Researcher: The target is a Vibrio abortive infection antitoxin of the AbiGi family: MSPKSHTLFHFTRDMEVVKFILKGGFWPRYCVEDIHWMDNKINRKVALPMVCFCDIPLSRIGEHVKFYGEFGLGMSREWAERNGLNPIMYLLPNSKLASAMKAVDLNVEKLDDESALKEMEYVLSYCKPVVGEMTINGRVETKEFFQESEWRFIPVNHNIESYLIEFEYEDARKLEEENQKTKEFTSLTLEPNDVKYIFVKKDSDIPEMIKFIQSEMDDFVSSDIKVLMSRVISLESISNDM

The starting design is a 75-residue minibinder: MKAYLVRHRDDDDKDMLIVVDDDGNARIYRADGTNEPASPDMFGGATEIDDALDWLEDNGYDYEPYDKDRQHFRR

How does it sit?

Modeller: Every structure and binding outcome here is a computer prediction, not a measurement. The binder's tail lies along the target, with Phe73 among target residues including Ile35 and Leu124, and Lys68, Arg70 and Arg74 pairing with acidic side chains. The binder's strands cover target Ile42 and Phe167.

Researcher: What is your verdict on the binder substitutions Asp32→Trp and His72→Lys together: a help, a hindrance, or neither?

Modeller: Neither, by prediction, so the starting design remains the parent sequence on which steps are built. Lys72 gains a salt bridge to target Asp105 but gives up histidine's contacts with Leu117, Glu121 and Tyr163, perhaps an even trade. Trp32 finds no lasting partner.

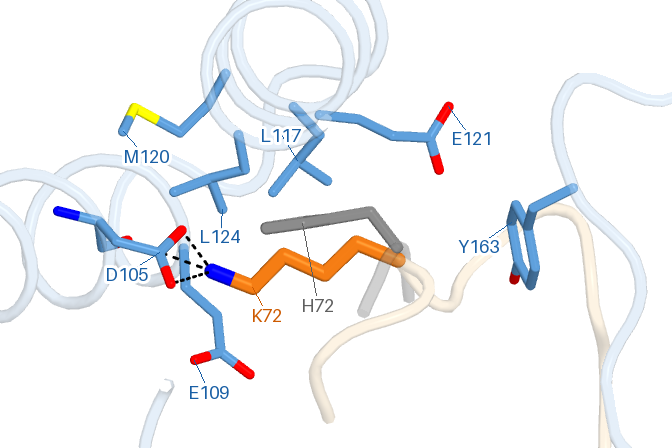
His72→Lys, with the old side chain gray, the new one orange, and target residues including Asp105 and Glu109 blue. Here and below, any dashes link polar atoms that lie close in one sampled model; the text counts only contacts that most of the models share.

Researcher: Suppose Asp69→Lys were present. Would this become a poorer binder?

Modeller: No, it is predicted to be about as good, and Asp69 stays. Lysine removes a like-charge encounter with target Glu114 but only grazes that residue.

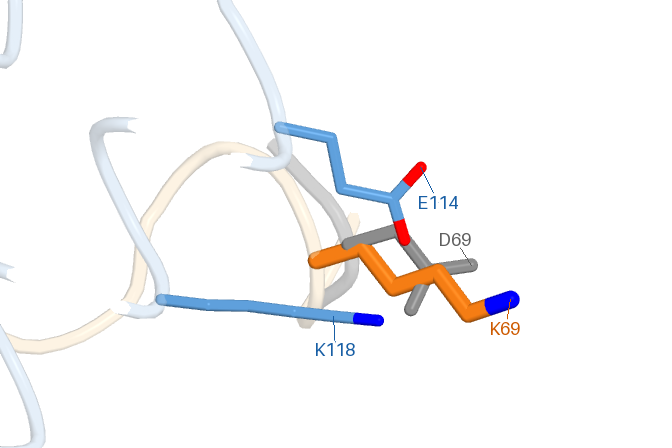
Asp69→Lys beside target Glu114 and Lys118.

Researcher: What does His72→Met do to affinity?

Modeller: It raises predicted affinity and enters the parent sequence. Histidine's hydrogen bond to target Asp105 goes, while methionine settles against Val46, Leu48, Glu121 and Tyr163 and adds a backbone hydrogen bond to Asn43. A flexible, nonpolar chain probably suits this largely hydrophobic patch.

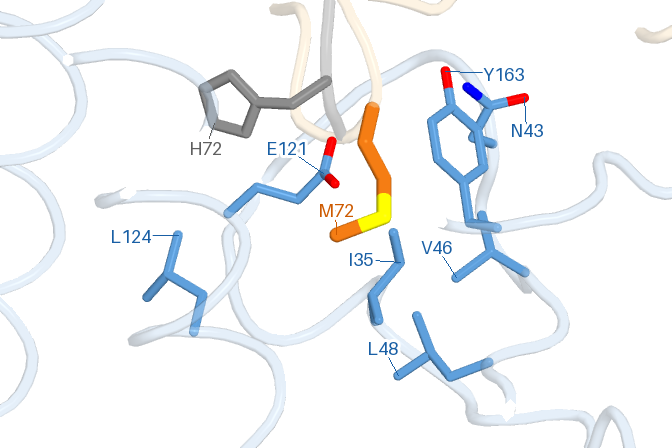
His72→Met among target Val46, Leu48, Glu121 and Tyr163.

Researcher: What happens if we go with Asn35→Ser and Met72→His?

Modeller: Predicted binding gets much weaker, and both are dropped. The parent's Asn35 hydrogen-bonds to target Glu166 and its Met72 fills the hydrophobic patch, but the variant has no reliable placement, and this step cannot apportion blame.

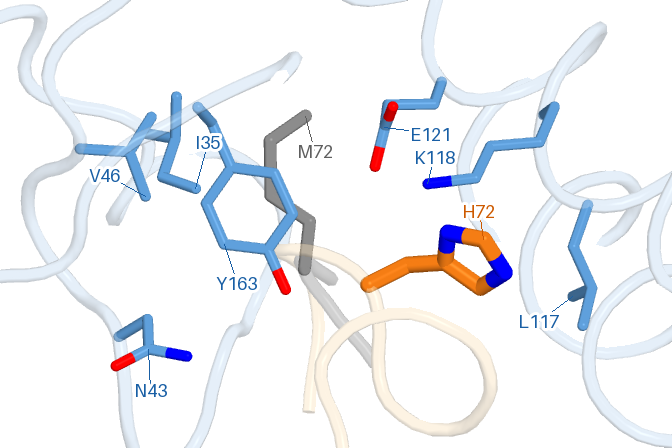
Met72→His near target Val46, Glu121 and Tyr163.

Researcher: Is Tyr29→Lys a help, a hindrance, or neither?

Modeller: A large predicted hindrance, so Tyr29 stays. Its ring rests against target Glu166 and Phe167, and with lysine no convincing complex emerges. The broad aromatic face likely matters here.

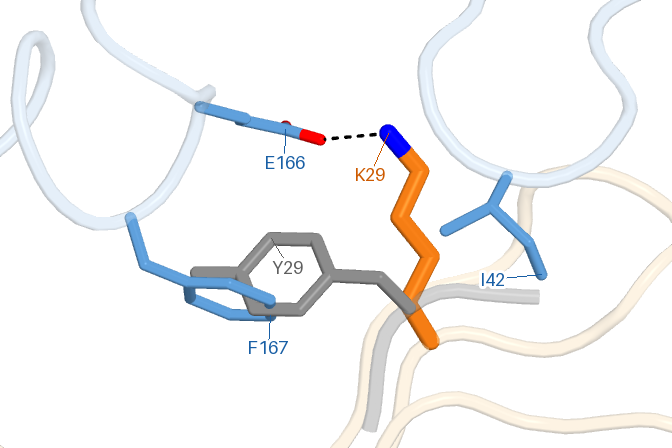
Tyr29→Lys with target Ile42, Glu166 and Phe167.

Researcher: Suppose we had Met72→Leu. Would binding be poorer?

Modeller: Yes, poorer in the model, so methionine is retained. Leucine still meets target Val46, Glu121 and Tyr163, but loses Leu48 and the backbone hydrogen bonds to Asn43 and Tyr163. Its shorter, branched shape may seat the tail less well.

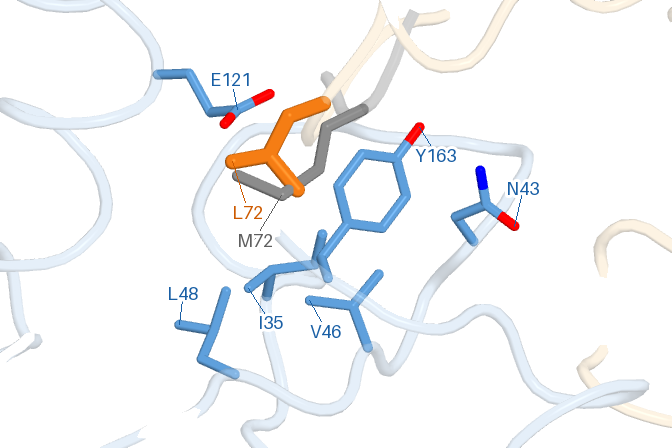
Met72→Leu among target Asn43, Val46, Leu48 and Tyr163.

Researcher: What does Leu5→Phe do to affinity?

Modeller: It lowers computed affinity and is set aside. Either side chain touches target Ile42, but binder Met1 loses target Glu168, and the tail loses contacts with Asn40 and Asn43. The larger ring may shift the binder.

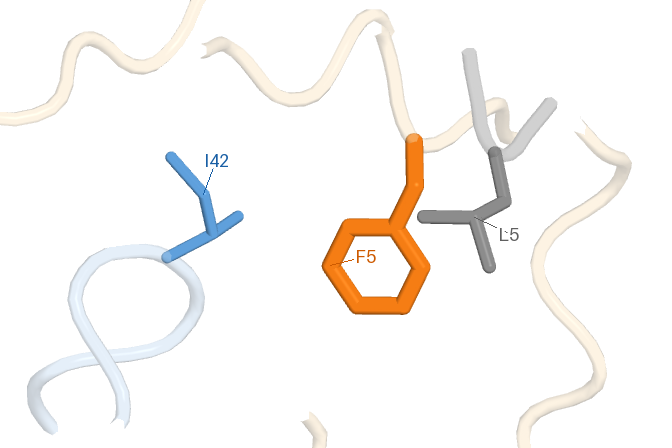
Leu5→Phe beside target Ile42.

Researcher: What happens to binding with Arg70→Glu?

Modeller: It is expected to weaken sharply, so Arg70 remains. Arginine forms a salt bridge with target Asp112 and leans on Leu117. Glutamate would plausibly repel Asp112, though the variant's position is too uncertain to show this.

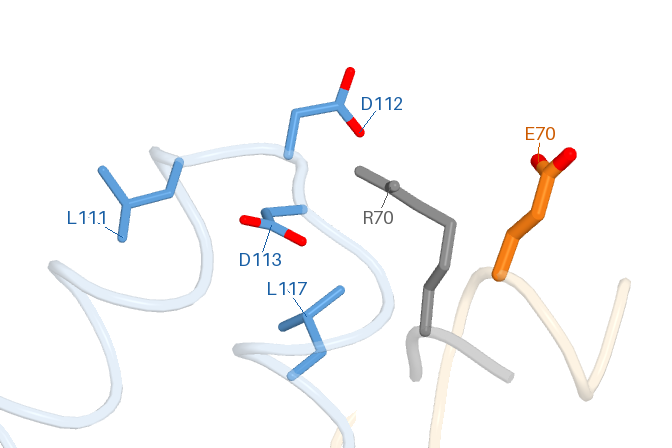
Arg70→Glu near target Asp112, Asp113 and Leu117.

Researcher: Your verdict on Met72→Val?

Modeller: A major hindrance in the prediction, and it is discarded. No dependable bound arrangement appears. Valine is probably too short and too branched near the backbone to reproduce methionine's packing against target Val46, Leu48 and Tyr163.

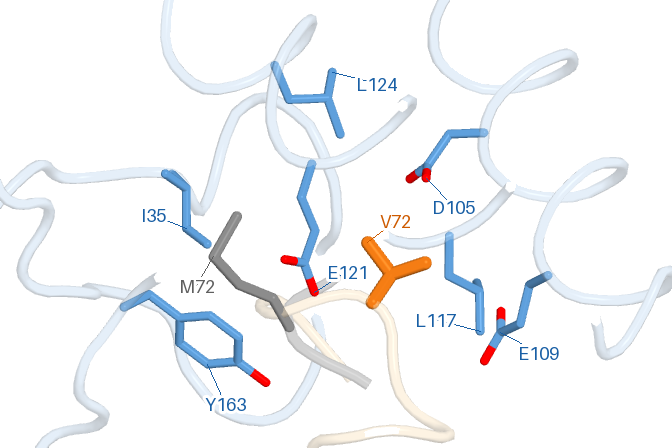
Met72→Val with target Ile35, Glu121 and Tyr163.

Researcher: Suppose Asp12→Ser were present. Would the binder be worse?

Modeller: No, modelled binding is about the same, and the parent sequence stands. Serine still touches target Lys41 without the salt bridge, perhaps tolerated because binder Asp13 can also pair with that lysine.

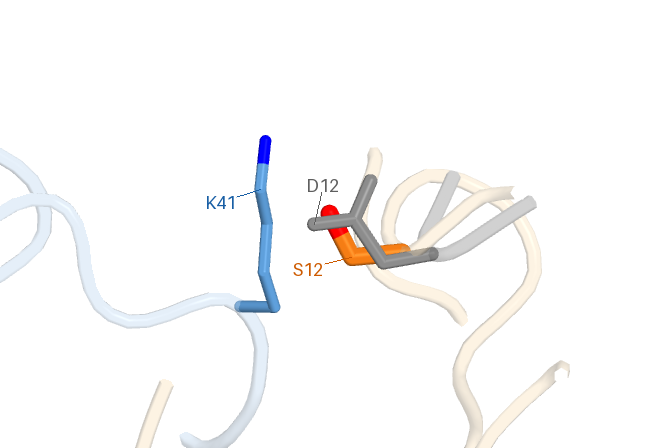
Asp12→Ser beside target Lys41.

Researcher: What does Gln71→His do to affinity?

Modeller: It raises computed affinity and is carried forward. Both residues merely brush target Asn43 and Tyr163, so the contacts do not explain the gain.

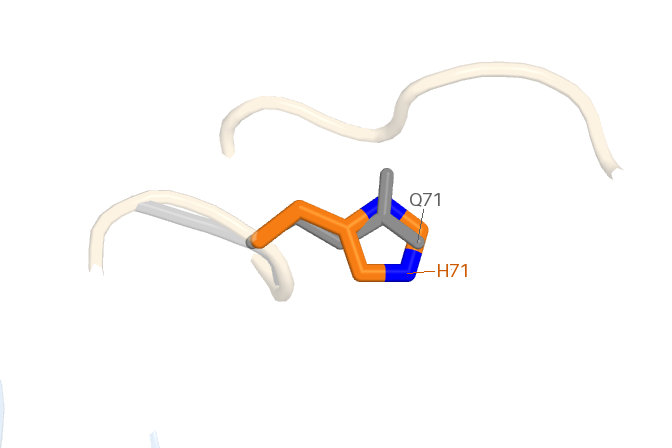
Gln71→His, with no target residue near enough to draw.

Researcher: What happens if we go with Val19→Pro and Asp32→Asn?

Modeller: Predicted binding improves, and both join the parent sequence. Proline keeps valine's contact with target Phe167, while position 32 still hardly reaches target Arg44. Binder Arg27 now meets target Phe167 and binder Met1 meets target Ile165, although binder Asn35 loses its hydrogen bond to target Glu166. Fuller packing around Phe167 may help, but neither substitution can be credited alone.

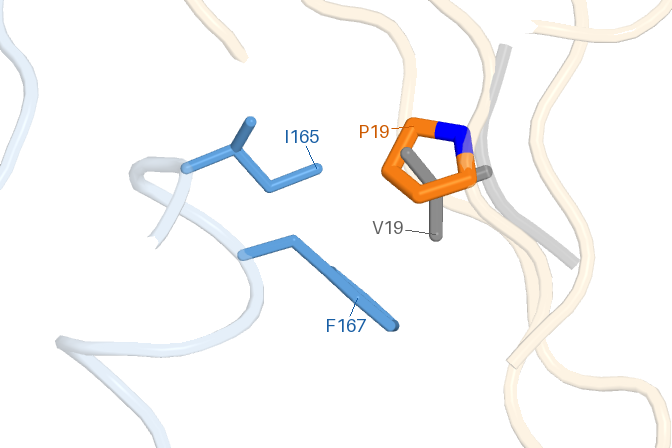
Val19→Pro beside target Ile165 and Phe167.

Researcher: Is Met72→His alone, in this parent sequence, a help or a hindrance?

Modeller: A large predicted hindrance, so Met72 stays. Histidine hydrogen-bonds to target Asp105 again, abandoning Val46, Tyr163 and the backbone bond to Asn43. That polar contact seems a poor exchange for methionine's packing.

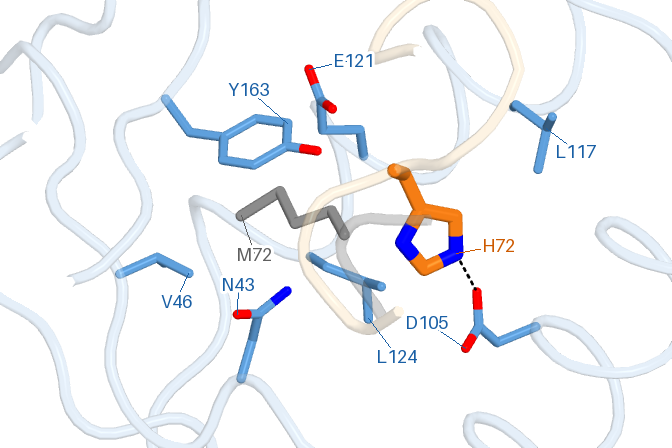
Met72→His among target Val46, Asp105, Leu117 and Tyr163.

Researcher: Suppose we had Phe73→Pro. Would binding be poorer?

Modeller: Yes, far poorer by prediction, and it is not kept. Proline holds on to target Ile35 and finds Asn43, Val46 and Tyr163, but loses the ring's contacts with Met38 and Leu124. Binder Met72 and Arg75 also lose hydrogen bonds, suggesting that proline reshapes the tail.

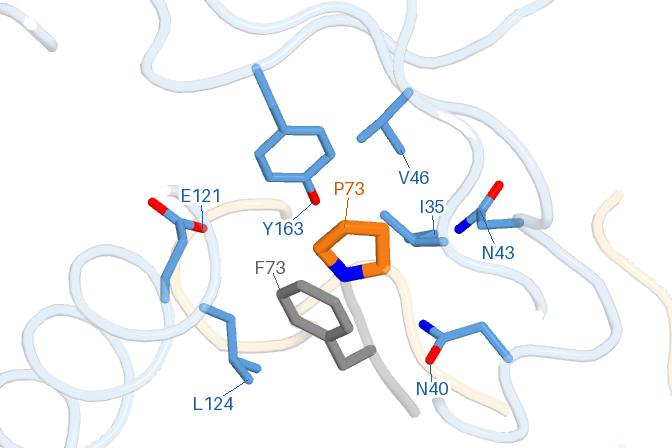
Phe73→Pro among target Ile35, Val46, Leu124 and Tyr163.

Researcher: What does Lys68→Val do to affinity?

Modeller: It greatly lowers predicted affinity, so lysine stays. Lys68 bridges target Glu161 and Glu168 and hydrogen-bonds to the backbone of Tyr163. Valine has neither the charge nor the reach, which may be why the binder cannot be placed reliably.

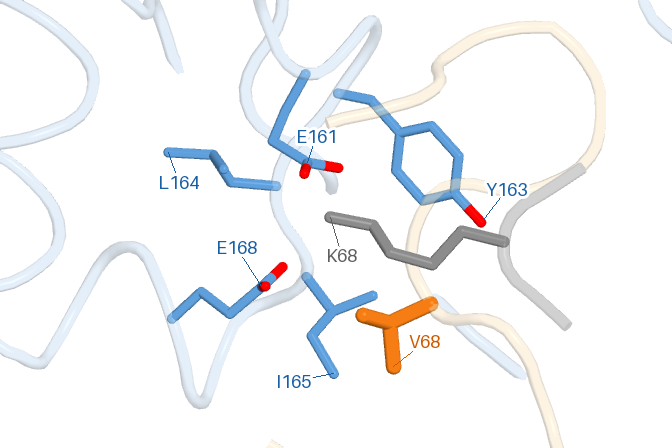
Lys68→Val overlaid on the parent's pose, with target Glu161, Tyr163 and Glu168.

Researcher: And what happens with Lys68→Tyr?

Modeller: Modelled binding gets much weaker, with no trustworthy complex, and the parent sequence is unchanged. Tyrosine offers size and a hydroxyl but cannot form salt bridges with those target glutamates, so positive charge appears important.

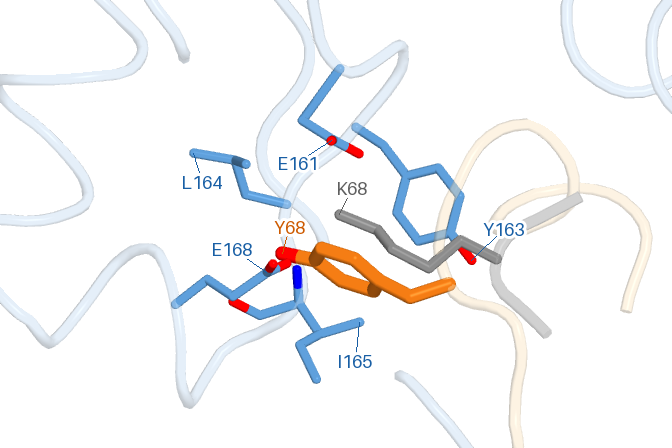
Lys68→Tyr overlaid on the parent's pose, near target Glu161, Tyr163 and Glu168.

Researcher: Could you give me your verdict on Arg70→Lys with Phe73→Pro?

Modeller: A severe predicted hindrance, and neither is adopted. Lys70 keeps the charge yet loses the salt bridge to target Asp112, while Pro73 again misses target Met38 and Leu124. Proline is already very costly alone, so lysine's share is unclear.

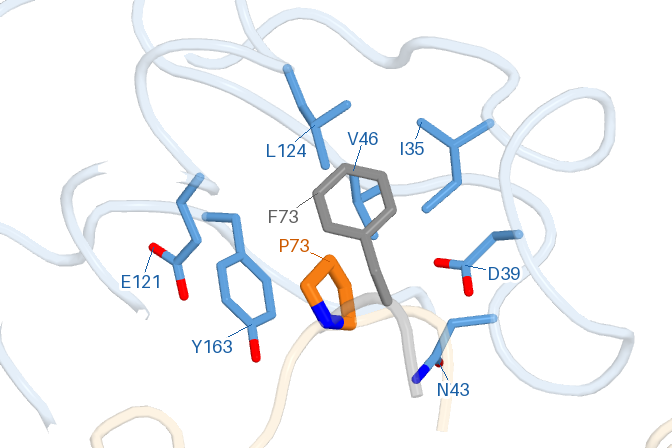
Phe73→Pro with target Ile35, Asn43, Val46 and Tyr163.

Researcher: Which design comes out best overall?

Modeller: The one carrying Val19→Pro, Asp32→Asn, Gln71→His and His72→Met. It is predicted to bind far better than the start, with a confidently modelled interface: MKAYLVRHRDDDDKDMLIPVDDDGNARIYRANGTNEPASPDMFGGATEIDDALDWLEDNGYDYEPYDKDRHMFRR

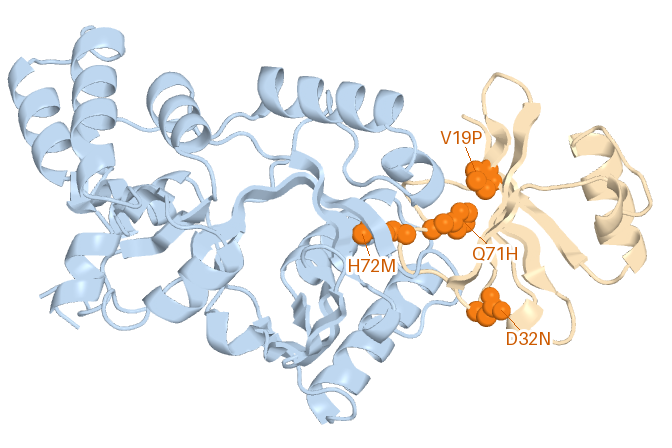
The final complex, with the target pale blue, the binder pale orange, and side chains that differ from the start as orange spheres.

Researcher: What does this target want from a binder?

Modeller: The predictions favor a tail with hydrophobic anchors flanked by positive charges. Binder position 72 does best with long, unbranched methionine against target Val46, Glu121 and Tyr163, and position 73 with phenylalanine against target Ile35, Met38 and Leu124. They favor keeping binder Lys68 for target Glu161 and Glu168, and Arg70 for target Asp112. Binder Arg74 pairs with target Glu109, though no step tests it.

On the binder's strands, they favor aromatic Tyr29 against target Phe167, and leucine over phenylalanine at position 5. His71 and the Pro19 and Asn32 pair also help, for less clear reasons, while positions 12 and 69 tolerate the substitutions tried. The predictions argue against branched side chains or histidine at 72, proline at 73, lysine at 29, an uncharged residue at 68 and an acidic one at 70.